Researcher: A phenylalanine juts from a helix at this site on an XRE family transcriptional regulator from Corynebacterium. Our binder is an antibody Fv.

The target is: MTNATHLAGVIPAWEVRHRIQRAREVAGLRQPQLAEAIGVSRATLANVEQGVREPRRGELIAIAFATGVDLQWLETGNAPAGNDPEGGVMVGHQGLEPRTR

The starting Fv is: VH: QVQLQESGPGLVKPSQTLSLTCSFSGFSSSSDYYGFGWIRQPSGKGLEWLAHILGEDYILYNPSLKSRLTISKDTSKNQVSLKITSVTAADTAVYFCAHLGYNYWEFKYWGQGTLVTVSS VL: DIQMTQSTSSLSASVGDRVTITCRASQSVVNNVNWYQQKPGKAVKLLIYYASNLQSGVPSRFSGSGSGTDYTLTISSLQQEDFATYFCQQWLSAPFTFGQGTKLEIK

This is the structural model for those sequences.
Amino acid sequence: MTNATHLAGVIPAWEVRHRIQRAREVAGLRQPQLAEAIGVSRATLANVEQGVREPRRGELIAIAFATGVDLQWLETGNAPAGNDPEGGVMVGHQGLEPRTR
Amino acid sequence: QVQLQESGPGLVKPSQTLSLTCSFSGFSSSSDYYGFGWIRQPSGKGLEWLAHILGEDYILYNPSLKSRLTISKDTSKNQVSLKITSVTAADTAVYFCAHLGYNYWEFKYWGQGTLVTVSS
Amino acid sequence: DIQMTQSTSSLSASVGDRVTITCRASQSVVNNVNWYQQKPGKAVKLLIYYASNLQSGVPSRFSGSGSGTDYTLTISSLQQEDFATYFCQQWLSAPFTFGQGTKLEIK
């Protein structure tokens, strides 16, 4: 085994459902608490986090408000211009979140 | 730079519908006006959250008032409106509109408020 | 509904004093607490969001702290312009309730 970057391992896709779950976890909220904060049922939020249902834009806005994560990052996975993630972590989904800096 | 201004009728008779309008301006990007809310303060009392609207149509209402409240936004006029049906003296208050920041349901910018009195 | 209680309705202090205003939630709100300043004839001003973050443009003498059910706003060295009414607000669960307010008066 050489350096890990030479192994063509699978890089799991970061989908919006994963960013929603991460936003909730960084905010210290359980599913029922976030669901209540944004005005949906826990089951609805669970379906979104599991990828059973696509989030509506209004739900993403509400999640961003309730968790304090950046809406552009939540929608796209990309940091806004001028918010460079390199200041926190090397890998985007590990401790990246704008709020954790 | 950011400005919010409430406009209301001043005096409303019991059982009528109270209509309020908030005009907003001075936002530097479209992301700055994703959310707006209404808060009221009865004389000598604390603040009471009434409703907010996120984006075009994602709405939450105070559950105790939900059946009487309607919030709407007209982006072409830079306005957010609130209606309260079947008003009573208990609806006498200063009414504020406020901009919701991206984070933590913060009411980042508030208007000066407009007094509405419900009286026969 | 989550109740937010500011047990002190009025507080007298002098310029230069350290002032602490408390807010208690009826259940844990997981740092979902904002603090606001209200002065007569002026727009309400956000001071602190998410329990401890200072809003841009707010003087550094303001700070927030707390966890669970107990939250505080602190003014480290009171200035003439700080005499106002202060409200806490929870935003964990609708209705997003406010504390009753604490009026800070000049001694």

Modeller: That is Phe65, which VH Leu54, Leu100 and Trp105 lie against. Numbering is sequential along each chain; residues without VH or VL belong to the target. All structures and binding effects here are predictions, not experimental findings.

Researcher: With that Fv as parent, what does VH Leu100→Thr/Gly101→Leu/Tyr102→Phe do?

Modeller: Predicted binding is much weaker. In the parent, this CDR-H3 stretch touches Phe65 and Leu71. The new design has no reliable pose, and no single replacement can be blamed.

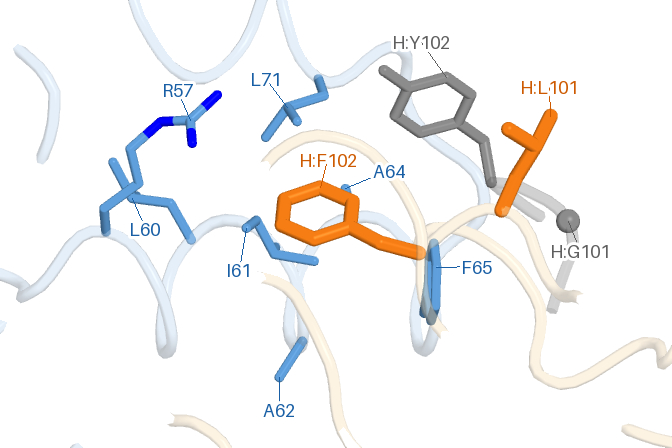
VH Gly101→Leu/Tyr102→Phe is overlaid on the parent's pose near Phe65 and Leu71, with old side chains gray, new ones orange and target residues blue. Here and below, any dashes link polar atoms that lie close in one sampled model; a bond that most other predictions lack is treated as absent in the text.

Researcher: And VH Leu54→Ile, in CDR-H2?

Modeller: It greatly weakens predicted binding. Leucine fits against Ile61, Ala62 and Phe65, whereas the isoleucine design cannot be placed confidently. Both are hydrophobic, so branching nearer the backbone probably spoils the fit.

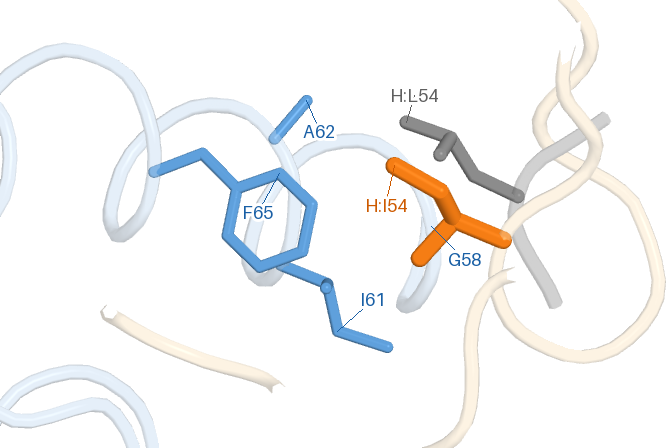
VH Leu54→Ile is shown beside Ile61, Ala62 and Phe65.

Researcher: What about VL Asn32→His, in CDR-L1?

Modeller: Predicted binding is essentially unchanged, so the parent stays. Asparagine grazes Leu29 and Ala66; in a shifted pose, histidine rests on Leu29 and hydrogen-bonds to Ala66's backbone. Added contacts need not bring a net gain.

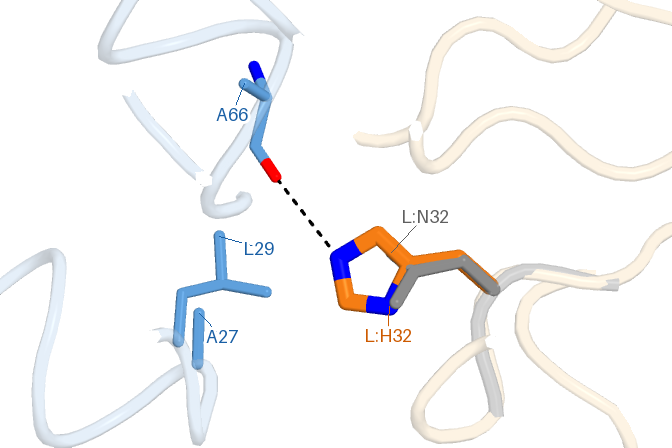
VL Asn32→His appears in the new pose near Leu29 and Ala66.

Researcher: VH Tyr102→Ser, in CDR-H3?

Modeller: Predicted binding is stronger, and this becomes the parent. Tyrosine lies against Leu71, while serine meets Pro98. A small side chain may let the loop settle more comfortably.

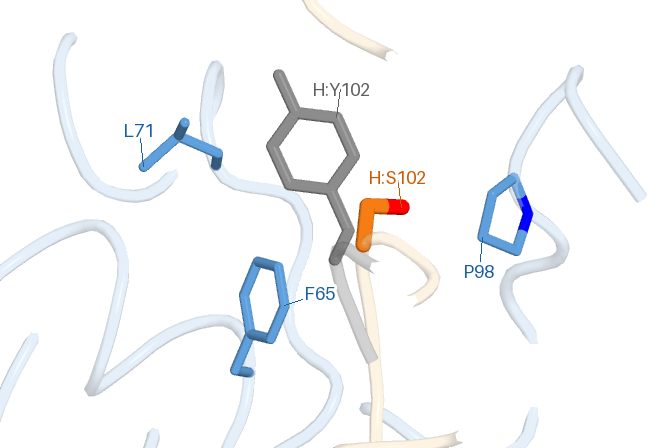
VH Tyr102→Ser is shown with Phe65, Leu71 and Pro98.

Researcher: How does VH Gly55→Ile/Tyr104→Gln/Lys108→Gln fare?

Modeller: Modelled binding is far weaker, with no dependable pose. The parent's VH Tyr104 hydrogen-bonds to the backbones of Phe65 and His93, VH Gly55 skims Ile61, and VH Lys108 has no steady contact. Losing the ring or crowding Ile61 could be responsible.

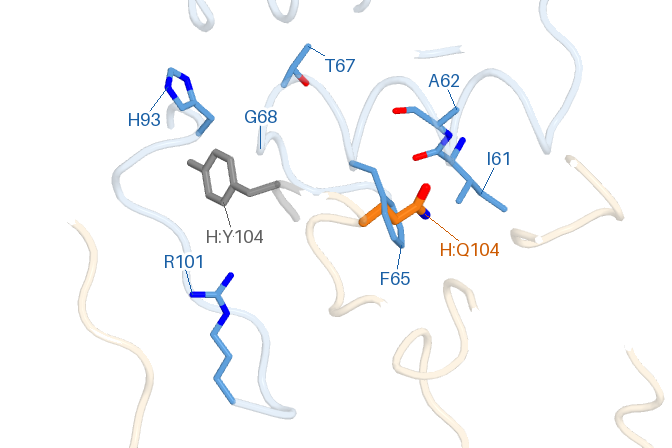
VH Tyr104→Gln is overlaid on the parent's pose near Phe65, Gly68 and His93.

Researcher: VH Ser102→Tyr with VL Asn31→Lys/Ala94→Ser?

Modeller: That weakens predicted binding. The pose shifts, and tyrosine trades Pro98 for Asp70 and Leu71, while both VL positions still make little or no contact. This fits the earlier preference for serine without isolating it.

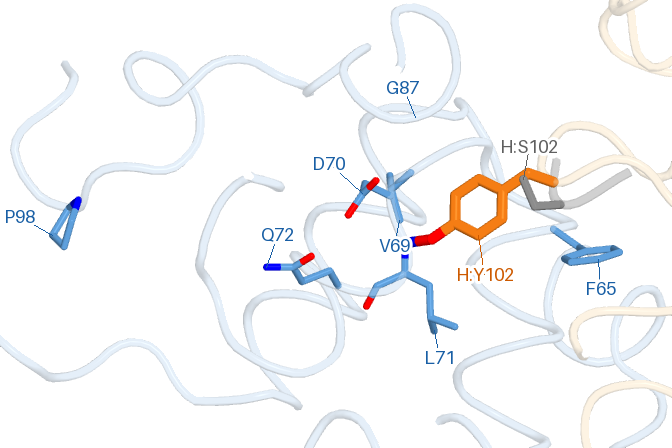
VH Ser102→Tyr appears with Asp70, Leu71 and Pro98.

Researcher: VH Leu100→Tyr/Asn103→Pro with VL Leu92→Met?

Modeller: Binding is predicted to be much weaker. In the parent, these positions respectively touch Phe65, touch Gly68 and brush the helix around Glu36. The new pose is too uncertain for contacts to explain the loss.

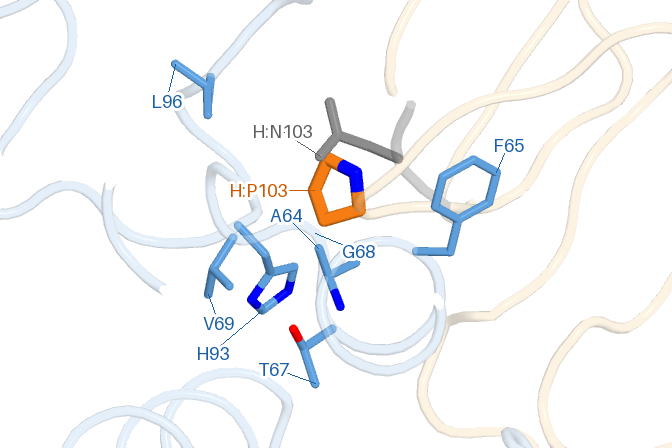
VH Asn103→Pro is overlaid on the parent's pose near Phe65 and Gly68.

Researcher: VH Lys108→Asp with VL Asn32→Arg/Ala94→Leu?

Modeller: Predicted binding strengthens, making this the parent. Two marginal positions now engage: VL Arg32 reaches Leu29 and hydrogen-bonds to Ala27's backbone, while VL Leu94, in CDR-L3, meets Ala37 and bonds backbone to backbone with Glu36. In the shifted pose, VH Asn103 gains bonds to the Ala64 and Val69 backbones. VH Asp108 makes no steady contact, but the credit cannot be divided.

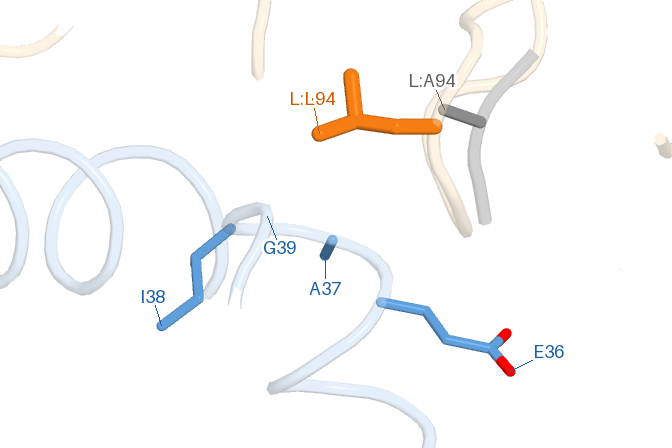
VL Ala94→Leu is shown beside Glu36, Ala37 and Ile38.

Researcher: What follows from VH Tyr33→Glu/Asn103→Pro/Trp105→Ser?

Modeller: Much weaker predicted binding. Tryptophan covers Ala62 and Phe65, whereas serine hardly reaches Phe65. The VH Asn103 hydrogen bonds disappear, as does VH Tyr104's bond to Phe65; VH position 33 stays unengaged. Lost aromatic packing is a plausible contributor.

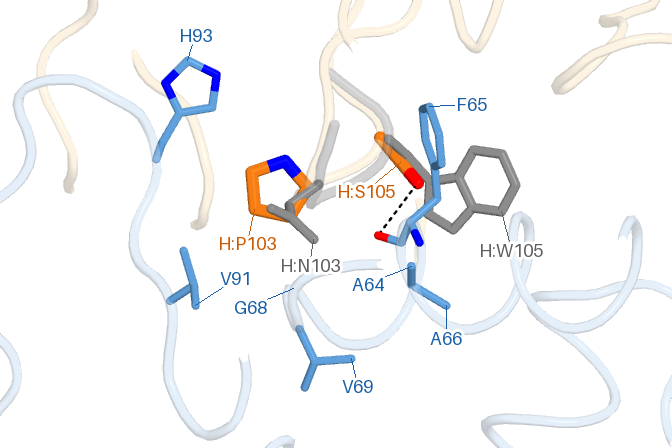
VH Asn103→Pro/Trp105→Ser appears near Ala64, Phe65 and Gly68.

Researcher: And VH Tyr104→Leu alone?

Modeller: Predicted binding weakens. Leucine keeps the Phe65 backbone bond and Gly68 contact, but neighbouring VH Asn103 loses its bonds to Ala64 and Val69. Tyrosine may help position the loop.

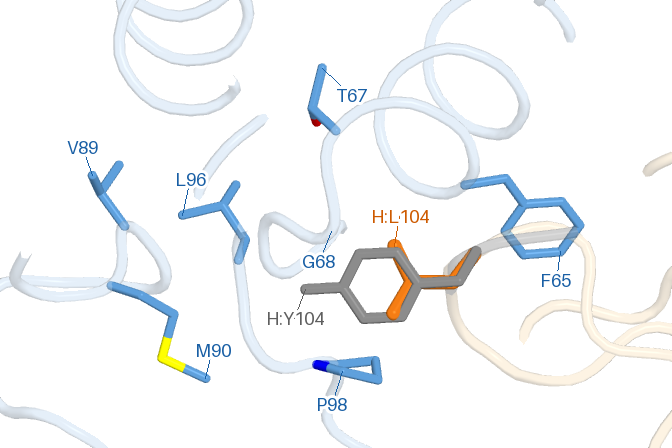
VH Tyr104→Leu is shown with Phe65, Gly68 and Pro98.

Researcher: VH Tyr33→Glu/Gly101→Leu/Tyr104→Leu?

Modeller: Here computed binding is far weaker. Neither VH Glu33 nor VH Leu101 finds a steady partner, and glycine's light touch on Phe65 goes. VH Leu104 keeps its backbone bond but exchanges Gly68 for Pro98. Replacing glycine may distort the loop.

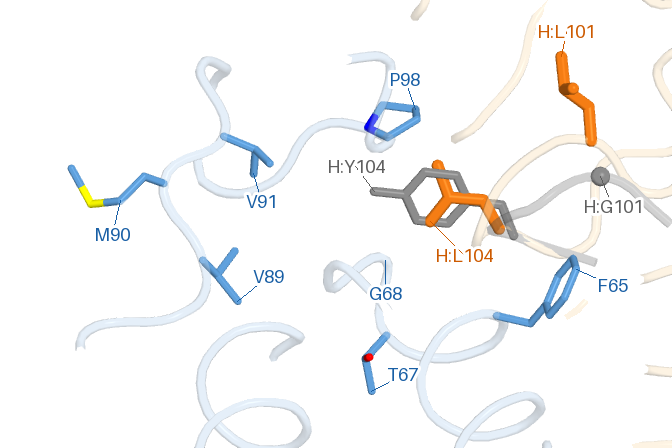
VH Gly101→Leu/Tyr104→Leu appears beside Phe65, Gly68 and Pro98.

Researcher: VH Tyr33→Val/Ser102→Tyr/Tyr104→Ser?

Modeller: The prediction is weaker binding. VH Ser104 loses the Phe65 bond and Gly68 contact, VH Tyr102 only grazes Asp70, and VH position 33 remains unengaged. VL Leu94 also loses its Glu36 bond, suggesting effects beyond the loop.

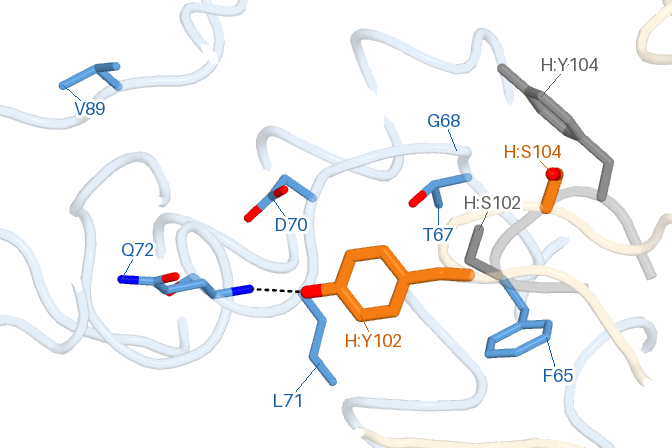
VH Ser102→Tyr/Tyr104→Ser is shown near Phe65, Gly68 and Asp70.

Researcher: VH Asn103→Pro/Phe107→Leu with VL Val30→Ile?

Modeller: Predicted binding is stronger, and this design becomes the parent. Proline gives up asparagine's hydrogen bonds but stays against Gly68, while VH Glu106 gains a salt bridge to Arg101. VH Leu107 has no steady contact, and VL Ile30 only brushes Leu29 and Gln33. The benefit may be indirect, and proline's earlier appearances suggest its companions matter.

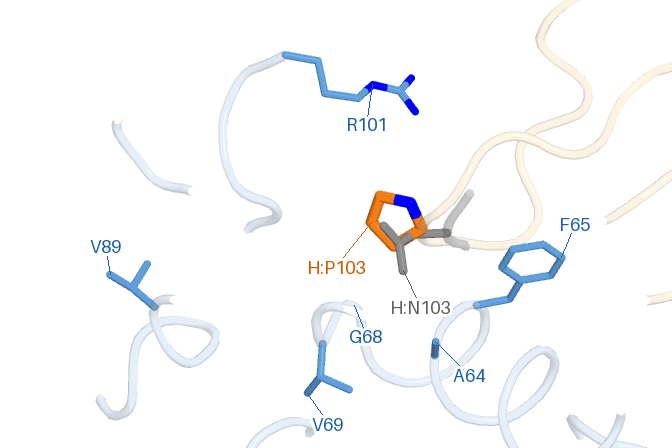
VH Asn103→Pro appears with Gly68, Val69 and Arg101.

Researcher: What about VL Leu94→Phe?

Modeller: Predicted binding holds about level, and leucine stays. The Glu36 backbone bond survives, but the pose shifts, losing this position's packing against Ala37 and Ile38 as well as the Arg101 salt bridge. New contacts, including VH Leu60 against Gly39, may compensate.

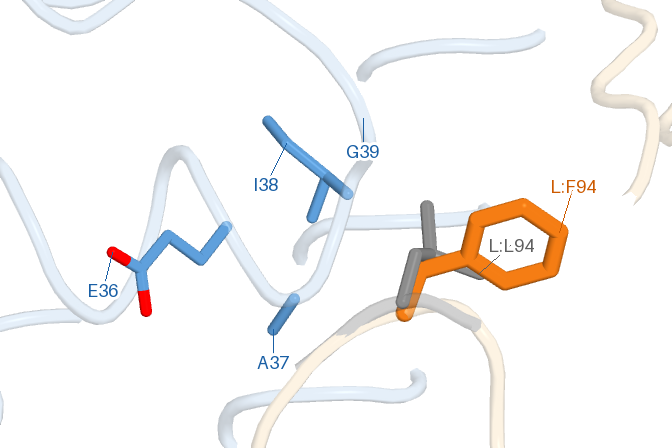
VL Leu94→Phe is shown beside Glu36, Ala37 and Ile38.

Researcher: VH Tyr104→Arg with VL Arg32→Leu/Leu94→Tyr?

Modeller: Modelled binding weakens sharply. VH Arg104 keeps the Phe65 bond and adds one to Thr67, but loses the packing against Gly68 and Pro98. The VL replacements forfeit the bonds to Ala27 and Glu36. Several losses probably combine.

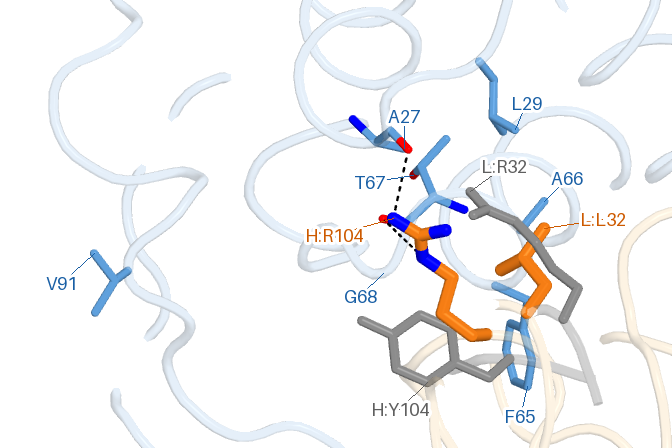
VH Tyr104→Arg and VL Arg32→Leu appear with Ala27, Leu29, Phe65 and Thr67.

Researcher: VH Leu54→Met/Tyr58→Asp with VL Arg32→Leu?

Modeller: Predicted binding is much weaker, and no trustworthy pose emerges. The parent's VH Tyr58 bonds to Ile38's backbone and lies along Arg56, Gly58 and Glu59, where aspartate might meet repulsion from Glu59. The other replacements alter partners of Phe65 and Ala27, so the cause is unresolved.

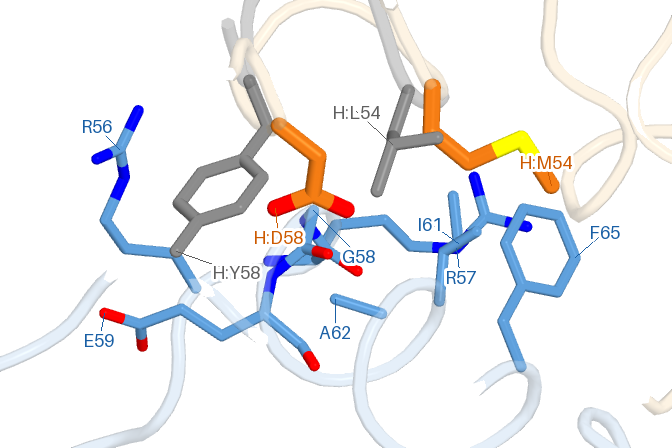
VH Leu54→Met/Tyr58→Asp is overlaid on the parent's pose near Arg56, Glu59 and Phe65.

Researcher: And VH Pro103→Gly?

Modeller: Predicted binding scarcely changes, and proline stays. Glycine loses the Gly68 contact and only skims Ala64 and Phe65, suggesting that proline's ring is dispensable.

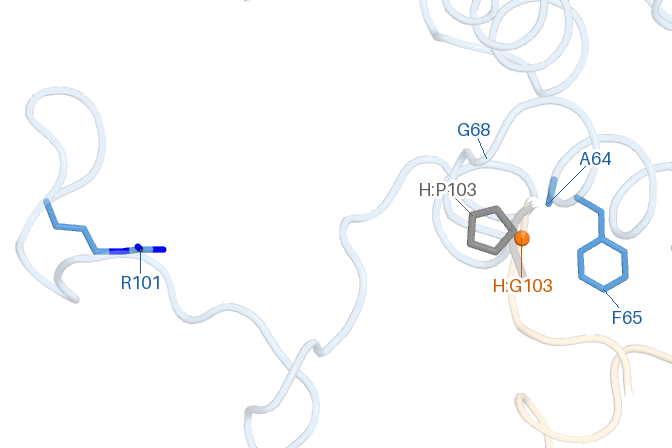
VH Pro103→Gly is shown with Ala64, Phe65 and Gly68.

Researcher: Which design is best overall?

Modeller: The one carrying VH Tyr102→Ser/Asn103→Pro/Phe107→Leu/Lys108→Asp and VL Val30→Ile/Asn32→Arg/Ala94→Leu. Its predicted binding is far stronger than the starting Fv's, with a confidently modelled interface.

Its sequence is: VH: QVQLQESGPGLVKPSQTLSLTCSFSGFSSSSDYYGFGWIRQPSGKGLEWLAHILGEDYILYNPSLKSRLTISKDTSKNQVSLKITSVTAADTAVYFCAHLGSPYWELDYWGQGTLVTVSS VL: DIQMTQSTSSLSASVGDRVTITCRASQSVINRVNWYQQKPGKAVKLLIYYASNLQSGVPSRFSGSGSGTDYTLTISSLQQEDFATYFCQQWLSLPFTFGQGTKLEIK

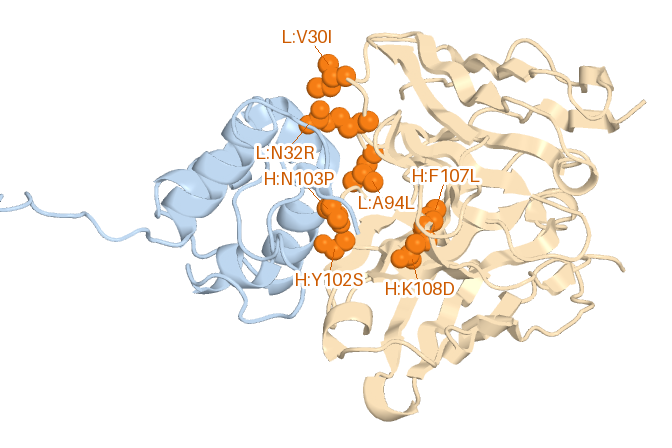
The whole complex shows the target in pale blue, the binder in pale orange and side chains changed from the start as orange spheres.

Researcher: So what does this target want from a binder?

Modeller: The predictions favor hydrophobic cover around Ala62 and Phe65 from VH Leu54, Leu100 and Trp105. Around that patch, they favor hydrogen bonds to the target's backbone from VH Tyr58 and Tyr104 and from VL Arg32 and Leu94, with VH Glu106 pairing with Arg101.

Single replacements give the clearest guidance: leucine over isoleucine at VH 54, serine over tyrosine at VH 102, and tyrosine over leucine at VH 104. VH 103 accepts proline or glycine, and VL 94 leucine or phenylalanine. Less certainly, because the replacements come in groups, the predictions favor keeping VH Tyr58, VH Trp105 and VL Arg32, and avoiding bulky side chains in place of VH Gly55 and Gly101.